Mutations in an antibody Fv modelled against a Chryseobacterium GLPGLI family protein

The target is a GLPGLI family protein from Chryseobacterium, possibly a single domain of it: MSNNIIYMISKHKVFVISFFTSISIYAQKTNEYRFLAKGQYDSKIYEKLERKDGNKVYLWHKIEETMENNPGIAFTEFHVQINCNTKMSILKSSVTHWRDGTVQKFDDPFNKEVPITDLNSFLGVSYVNHCVK

The starting Fv, with heavy (HC) and light (LC) chains each numbered sequentially, is: VH: QVQLQESGPGLVKPSETLSLTCSVSGGDIEGHFDTWIRQPPGKGLEWVGYIFSTGNTNYNPSLKSRITISVAPSKNHFSLELTSMTAADTAVYYCARHLPFPFSYEYYWGQGTLVTVSS VL: DIVMTQSPVSLPVTPGEPASISCNSSQSLHYFFPLYYLDWYLQKPGQSPKLMIYLGYNLSFGVPDRFSGSGSGTDFTLKISRVEAEDVGVYYCMQSIRGRLTFGPGTRVDIK

Backbone model:
């Protein structure tokens, strides 16, 4: 992770700029989708951290569909709350993006809590990444 | 309040084409699947195919070469054509509209129409 | 192709007692947090199928809370905590994961 740092250490001004640039990049990655996992049937799952508020982590999962497996829906976004203390999660809303550009949003009227039991699932990976630090 | 009704012939001769229409009334939501499902007398349910509100289709591979599903521009009806009918195609045919959203997940079924393949 | 199986084929029940129906898929139906592409339908005699449980465990509108769904990846269960006479019919599971729809073969629930 530090191979370009050695190249930049010989120029102190560049090193300081690289450090701030790296911090800025991490902050943007926190607000940008990053690849999380490959799902069944070659779908791609991304995660975007929205915010942390005490013991609660708010994030989005995006599931990109292949044309072969879903010729109608291009991707769906899911708004998730993780409670790091209780290891419970809530799926708060979904946003479906159809391949014709139609977008549909739905909110969960019940805020149903579901335990995080599989640390190798998409939810489990997000829990480890954001709660076990 | 979404209601679906199948219409079409109840009797089809062998080797002819079945043509069914499903009329949809009530609720007008963008983003849905329009589906044909059949059930031979005394047997289970078999998916025939569906068409997305976008116009893209997906068909049961065992029937794929014989199926055409289309949707009207107004999206108030959709159709099934099934070519080269045989006795094995005798079934109750259902149409359905599916809303695939986790918090608004619905499947509205028609009443079904019996199609008999007989000389 | 995803193969769906159900057990038992036939389930005689006594009103007031619990009932349980199993559904198995040849591949995982896990979609994302915490949803599975597995629905349950009830077809009463002479009627169209009715959605009972969707995406693994969610009750469809108007379905009584004596019904519940559970399961993981490939193994799913529909439970009725106390069977009523109106619960008779054929129960179908259906996988709704992307690409293709596949129904299980059905479980007939009848009063003894």
């Amino acid at each position: 992770m530090s191979n370009n740092i050695i190249y930049m250490i010989s120029k102190h001004k560049v090193f300081v700029i690289s450090f701030f640039t790296s911090i800025s990049i991490y902050a943007q990655k926190t607000n940008e989708y990053r690849f999380l996992a490959k799902g069944q049937y070659d779908s791609k799952i991304y995660e975007k951290l929205e915010r942390k508020d005490g013991n609660k982590v708010y994030l989005w999962h995006k599931i990109e569909e292949t044309m072969e497996n879903n010729p109608g829906i291009a991707f769906t976004e899911f708004h998730v709350q993780i409670n790091c203390n209780t290891k419970m999660s809530i799926l708060k809303s979904s946003v479906t993006h159809w391949r014709d550009g139609t977008v549909q949003k739905f909110d969960d009227p019940f805020n149903k809590e579901v335990p995080i039991t599989d640390l190798n699932s998409f939810l489990g990976v997000s829990y480890v990444n954001h709660c076990v630090k | 309040q979404v209601q679906l009704q199948e219409s079409g012939p109840g009797l089809v001769k062998p080797s002819e084409t079945l043509s069914l229409t499903c009329s949809v009334s009530g609720g007008d939501i963008e983003g849905h699947f329009d589906t044909w499902i059949r059930q031979p007398p005394g047997k289970g349910l078999e998916w025939v195919g569906y068409i997305f509100s976008t116009g893209n289709t997906n068909y049961n591979p065992s029937l794929k070469s014989r199926i055409t599903i289309s949707v009207a521009p107004s999206k108030n009806h959709f159709s099934l054509e099934l070519t080269s009918m045989t006795a094995a195609d005798t079934a109750v045919y259902y149409c359905a509209r599916h809303l695939p959203f986790p918090f608004s997940y619905e499947y509205y079924w028609g009443q079904g129409t019996l199609v008999t393949v007989s000389s | 192709d995803i193969v769906m199986t159900q057990s038992p084929v036939s389930l005689p029940v006594t009103p007031g007692e619990p009932a349980s129906i199993s559904c198995n898929s040849s591949q995982s139906l896990h979609y994302f947090f915490p949803l599975y592409y597995l629905d349950w339908y009830l077809q009463k005699p002479g009627q169209s199928p009715k959605l009972m449980i969707y995406l693994g465990y969610n009750l469809s509108f108007g379905v009584p809370d004596r019904f519940s769904g559970s399961g993981s990846g490939t193994d799913f269960t529909l439970k009725i905590s106390r069977v009523e006479a109106e619960d008779v019919g054929v129960y179908y599971c259906m996988q709704s994961i992307r690409g293709r729809l596949t129904f299980g073969p059905g479980t007939r629930v009848d009063i003894k």

All structures and binding outcomes here are computed, and none has been tested by experiment.

The first variant is HC F103I, in CDR-H3, where the phenylalanine lies across target Leu91, Lys92, Ser93 and Phe106 to Asp108. Predicted binding is weaker. The isoleucine reaches only target Gln104 and Phe106, the pose shifts, and HC Phe101 loses target Thr96 and Trp98. A branched side chain may seat the loop differently on these strands. The starting design is kept.

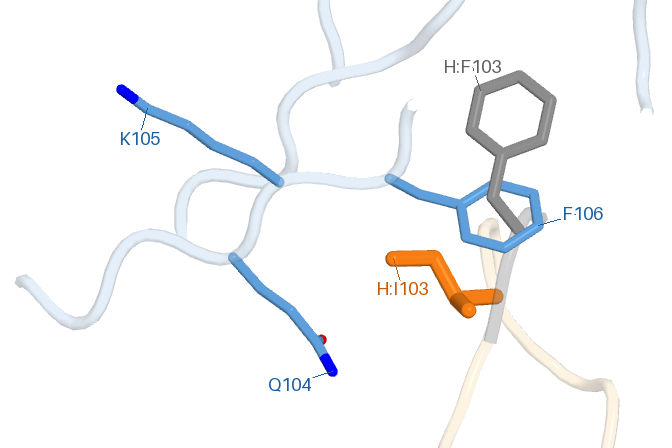
HC F103I near target Gln104, Lys105 and Phe106, with the old binder laid onto the new pose, the old side chain gray, the new one orange and target residues blue. Throughout, dashed lines are the polar contacts of just the one model drawn; some don't hold up in repeat predictions, and the text doesn't count them.

LC F32Y adds a hydroxyl to a CDR-L1 ring that sits against target Ile63, Phe78 and Phe122. This is expected to enhance affinity greatly. The tyrosine keeps Ile63 and Phe78, trades Phe122 for Leu91, and both packs against and hydrogen-bonds to target His61. It probably suits a hydrophobic patch with a polar partner at its edge. This becomes the best design so far.

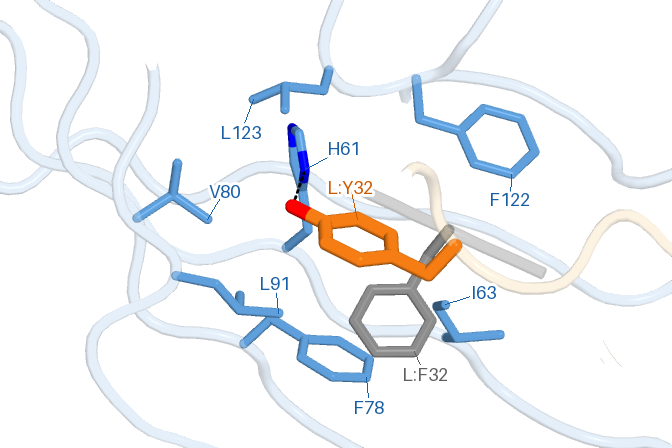
LC F32Y among target His61, Ile63, Phe78, Leu91 and Phe122.

HC P100G + LC Y32V replaces a CDR-H3 proline resting on target Trp98 along with the tyrosine at target His61. The variant is far less likely to bind, by the model, which finds no reliable placement for it. Glycine could loosen the loop, and valine has neither the ring nor the hydroxyl, but their effects cannot be separated.

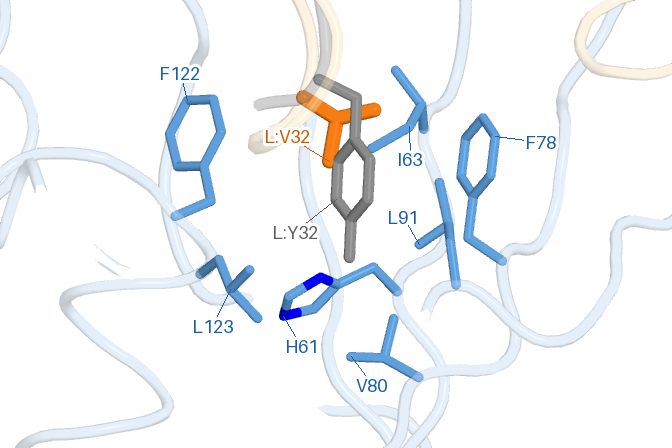
LC Y32V, with target His61, Ile63, Phe78 and Leu91.

HC F103S + HC S104A alters adjacent CDR-H3 residues, the first covering target Leu91, Ser93, Ser94 and Phe106 to Asp108, the second touching Phe106. The pair is predicted to be strongly deleterious. The serine contacts target Phe106 and Pro109, and the alanine only grazes Phe106. HC Phe101 leaves target Thr96, Trp98 and Gln104 for Phe78 and Phe110, so the cost may lie in how the whole loop settles.

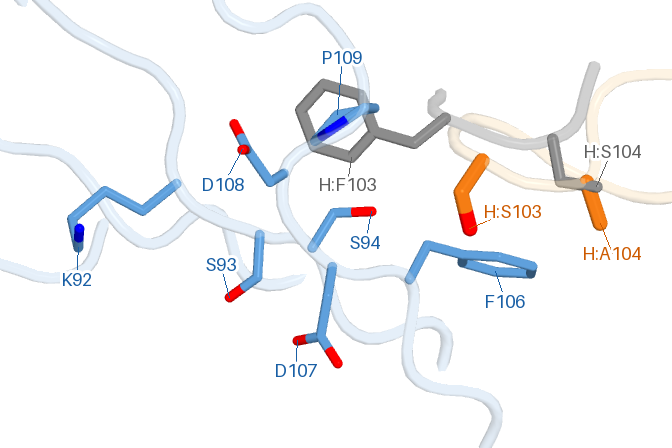
HC F103S + HC S104A beside target Ser93, Ser94, Phe106 and Pro109.

LC Y32L changes only the tyrosine that bonds to target His61 and packs with Ile63, Phe78 and Leu91. Predicted binding is much weaker, and the complex cannot be modelled with confidence. Hydrophobicity alone is evidently not enough here: leucine lacks both the flat aromatic face and the hydrogen-bonding tip.

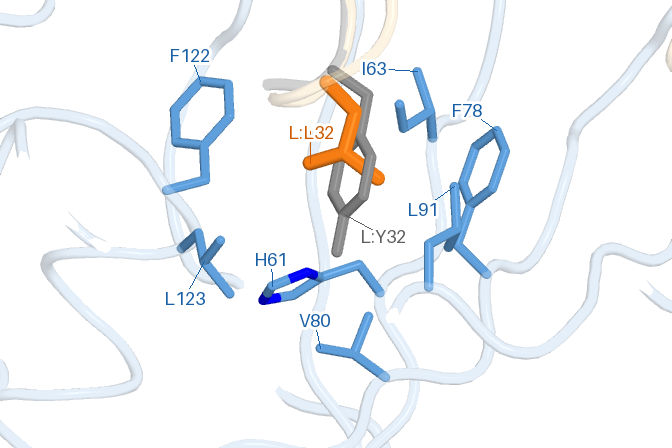
LC Y32L, with target His61, Ile63, Phe78 and Leu91.

In HC F33D + LC L35V, the outgoing CDR-H1 phenylalanine touches target Trp98, and the CDR-L1 leucine touches target Phe78 and Leu91. Together the mutations are expected to reduce affinity sharply. The aspartate finds no stable partner, the valine meets target Phe110 instead, and the pose shifts. Each removes nonpolar surface next to a target aromatic, so either could be responsible.

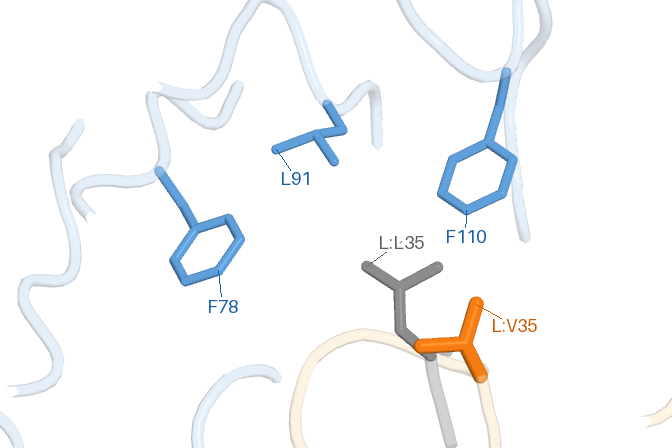
LC L35V, with target Phe78, Leu91 and Phe110.

HC H32Y + HC T57V involves two peripheral residues, a CDR-H1 histidine that brushes target Trp98 and a CDR-H2 threonine that brushes target Pro71. The combination is predicted to be very harmful. Neither replacement holds a contact, and LC Arg98 loses its hydrogen bond to target Asn69. These small differences do not readily explain so large a drop.

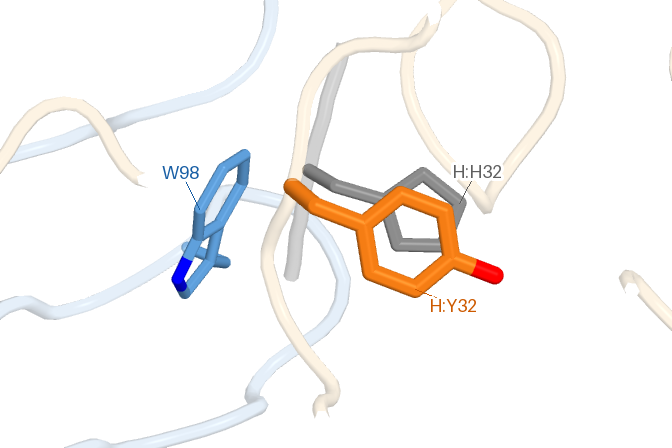
HC H32Y near target Trp98.

HC F33Y + HC N58K adds a hydroxyl to the ring on target Trp98 and replaces a CDR-H2 asparagine that hardly reaches target Pro71. Predicted binding is stronger. The tyrosine stays on Trp98, while the longer lysine hydrogen-bonds to the backbone of target Glu68. LC Tyr32 also picks up target Phe122, although LC Gly99 loses a backbone bond to target Asn69. Polar tips plausibly suit this loop-rich edge of the site, but neither mutation can take sole credit. Both are carried forward with LC F32Y in the best design so far.

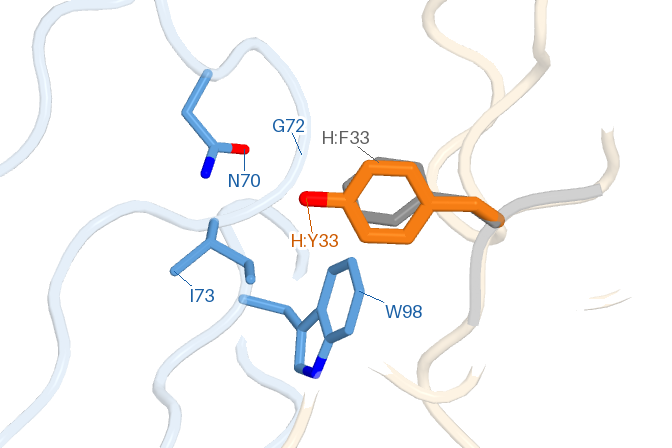
HC F33Y, with target Asn70, Gly72, Ile73 and Trp98.

HC K58N + HC F101L reverts the lysine bonded to target Glu68 and changes a CDR-H3 ring that contacts target Thr96, Trp98, Gln104 and Phe106. This is predicted to be neutral. The asparagine returns to target Pro71, and the leucine keeps all the ring's partners except Trp98. HC Tyr33 now hydrogen-bonds to the backbone of target Gly72 and Ile73, which may offset the losses. Neither mutation is kept.

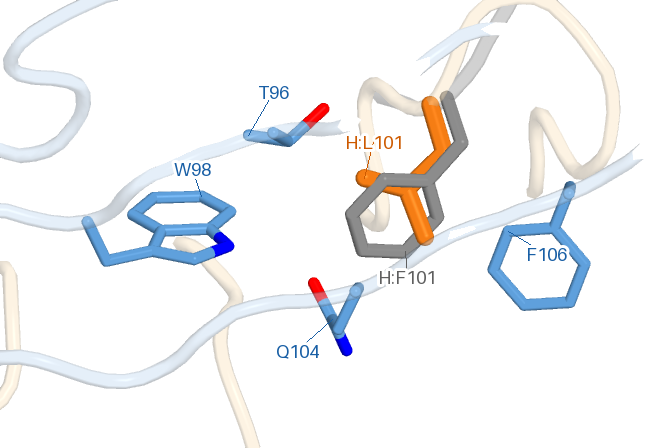
HC F101L against target Thr96, Trp98, Gln104 and Phe106.

HC F103G + HC S104Y removes the ring spanning target Leu91, Ser93, Ser94 and Phe106 to Asp108, and puts one in place of the serine touching Phe106. Predicted binding is about the same, and the pair is not adopted. The glycine skims target Phe106 and Phe110, the tyrosine has no consistent contact, and HC Tyr33 again bonds to the target backbone. HC Phe103 is thus dispensable in some settings, perhaps because glycine lets the loop adjust, though the contacts do not settle this.

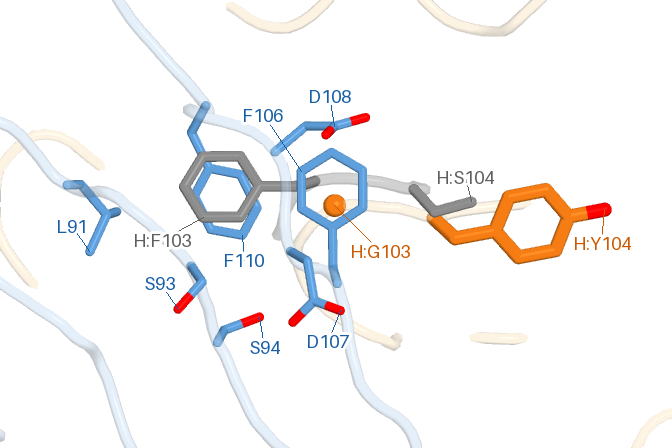
HC F103G + HC S104Y near target Ser93, Ser94, Phe106 and Phe110.

LC Y37L replaces a CDR-L1 tyrosine at the very edge of contact with target Glu65. It is predicted to be harmless but no improvement, and is left out. The leucine makes no lasting contact, which suggests that this ring adds little to the interface.

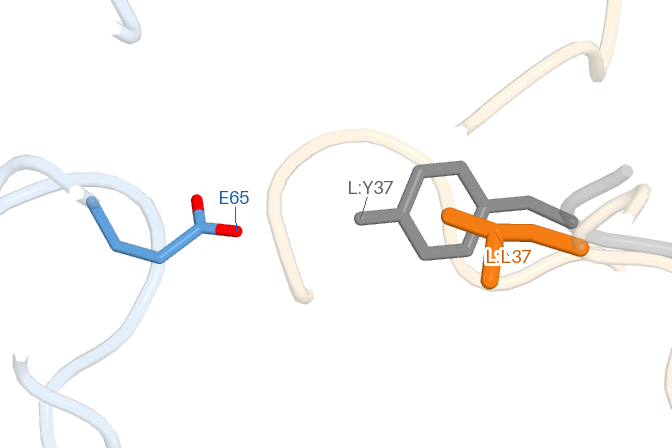
LC Y37L near target Glu65.

HC F52K puts a charge in CDR-H2 where a ring lies on target Pro71 and Gly72. By the model, the variant is much less likely to bind. The lysine only just reaches Pro71, and HC Thr54 also loses target Gly72. A proline-glycine stretch offers a flat, uncharged surface that probably suits a ring far better than a flexible cation.

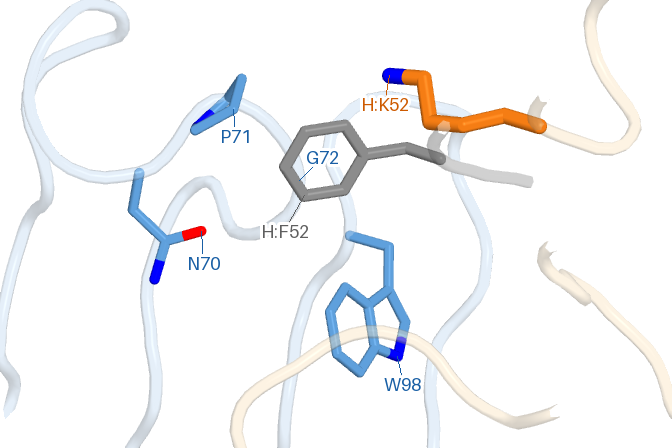
HC F52K, with target Asn70, Pro71, Gly72 and Trp98.

HC P100I + LC Y31D changes the proline on target Trp98 and a CDR-L1 tyrosine on target Ile63 and Phe78. The result is predicted to be highly deleterious. The isoleucine retains Trp98 and makes a backbone hydrogen bond to target Gln104, while the aspartate bonds to the backbone of target Gln40. However, the pose shifts and HC Tyr33 leaves Trp98. The new bonds apparently cannot make up for lost aromatic packing, lost loop rigidity, or both.

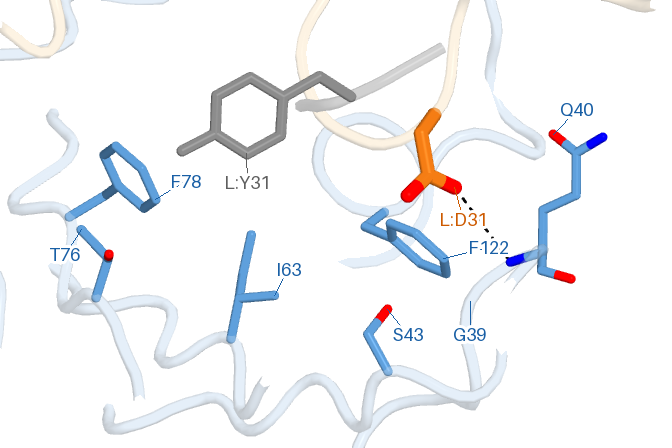
LC Y31D, with target Gln40, Ile63 and Phe78.

HC E30K + LC Y32F reverses the charge of a CDR-H1 glutamate, which touches target Thr102 and bonds through its backbone to Gln104, and removes the hydroxyl that meets target His61. A large reduction in affinity is expected. The lysine keeps the backbone bond but loses Thr102. The phenylalanine still packs on target His61, Ile63 and Phe78, without the hydrogen bond. This fits the earlier gain from tyrosine, although the lysine may contribute too.

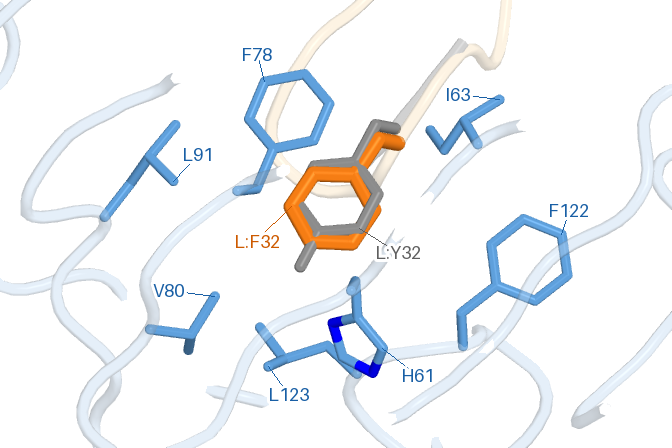
LC Y32F among target His61, Ile63, Phe78 and Val80.

HC Y33I exchanges the ring on target Trp98 for a branched aliphatic side chain. Predicted binding is far weaker. The isoleucine has no steady hold on the target, and HC Phe101 comes away from target Thr96 and Trp98. As with the earlier aspartate, the likely loss is an aromatic partner for the tryptophan, one that may also help position CDR-H3.

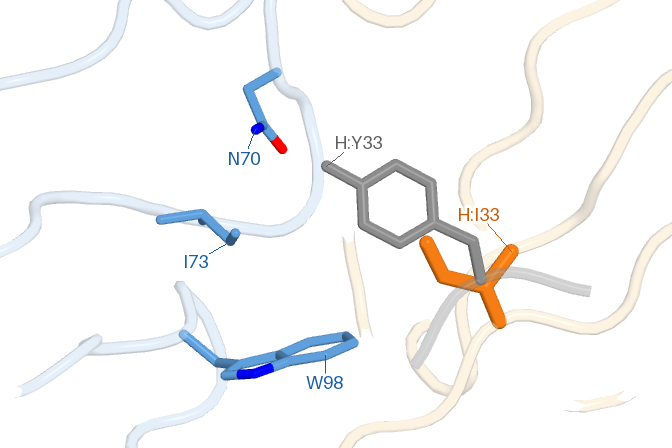
HC Y33I, with target Asn70, Ile73 and Trp98.

HC E30K + HC F103P pairs the same charge reversal beside target Thr102 and Gln104 with replacement of the ring stretching from target Leu91 to Asp108. It is predicted to be harmful. The lysine again keeps only the backbone bond, the proline touches just target Phe106, and HC Phe101 loses target Trp98. Proline may constrain the loop unfavorably, but its share of the cost is unknown.

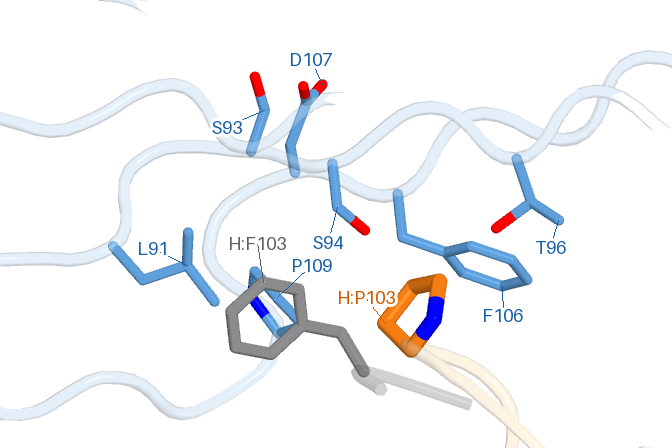
HC F103P near target Leu91, Ser93, Ser94 and Phe106.

HC F101T places a small polar residue where the ring contacts target Thr96, Trp98, Gln104 and Phe106. The mutation is predicted to be neutral and is not retained. Threonine still reaches all but Gln104, and HC Tyr33 bonds to the backbone of target Gly72 and Ile73. Together with the leucine variant, this suggests that the position can be filled without a ring.

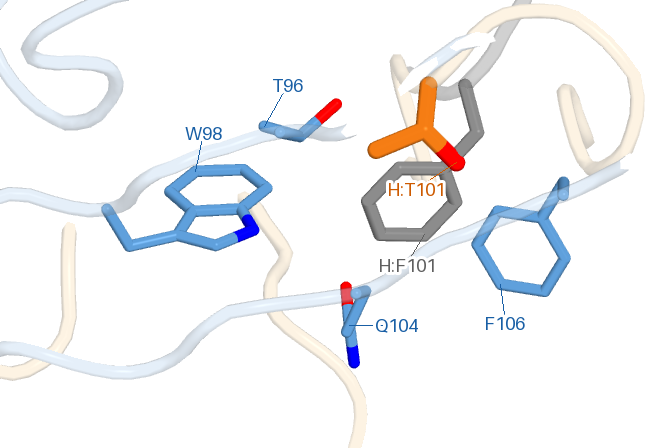
HC F101T against target Thr96, Trp98, Gln104 and Phe106.

The best design overall carries LC F32Y + HC F33Y + HC N58K, with a confidently modelled interface and much stronger predicted binding than the start: VH: QVQLQESGPGLVKPSETLSLTCSVSGGDIEGHYDTWIRQPPGKGLEWVGYIFSTGNTKYNPSLKSRITISVAPSKNHFSLELTSMTAADTAVYYCARHLPFPFSYEYYWGQGTLVTVSS VL: DIVMTQSPVSLPVTPGEPASISCNSSQSLHYYFPLYYLDWYLQKPGQSPKLMIYLGYNLSFGVPDRFSGSGSGTDFTLKISRVEAEDVGVYYCMQSIRGRLTFGPGTRVDIK

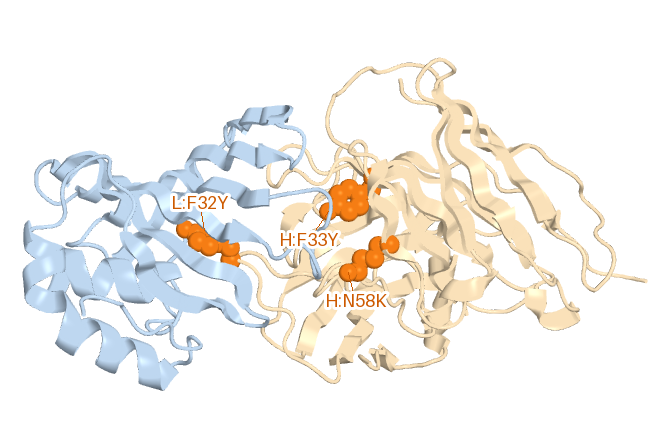
The final complex, with the target pale blue, the binder pale orange and the side chains that differ from the start as orange spheres.

The predictions favor aromatic side chains at three places on this target. The clearest is tyrosine at LC position 32, packing into the patch of target Ile63, Phe78 and Leu91 while hydrogen-bonding to His61. The others are a ring at HC 33 against target Trp98, tyrosine in the best design, and phenylalanine at HC 52 over target Pro71 and Gly72. The aliphatic or charged replacements tried at these positions all come with much weaker predicted binding.

CDR-H3 is favored when it stays along target Thr96, Trp98 and Phe106. HC 101 accepts smaller residues there, while HC Phe103 is the safer choice, tolerating replacement only by glycine alongside HC Tyr104. HC Lys58 offers a backbone hydrogen bond to target Glu68 but does not appear essential, and LC 37 accepts leucine. HC Glu30, His32, Thr57 and Pro100 and LC Tyr31 and Leu35 are best left alone, though the evidence comes only from paired mutations. Above all, the predictions argue against giving up the ring packing on either chain or shifting the pose in exchange for new polar contacts.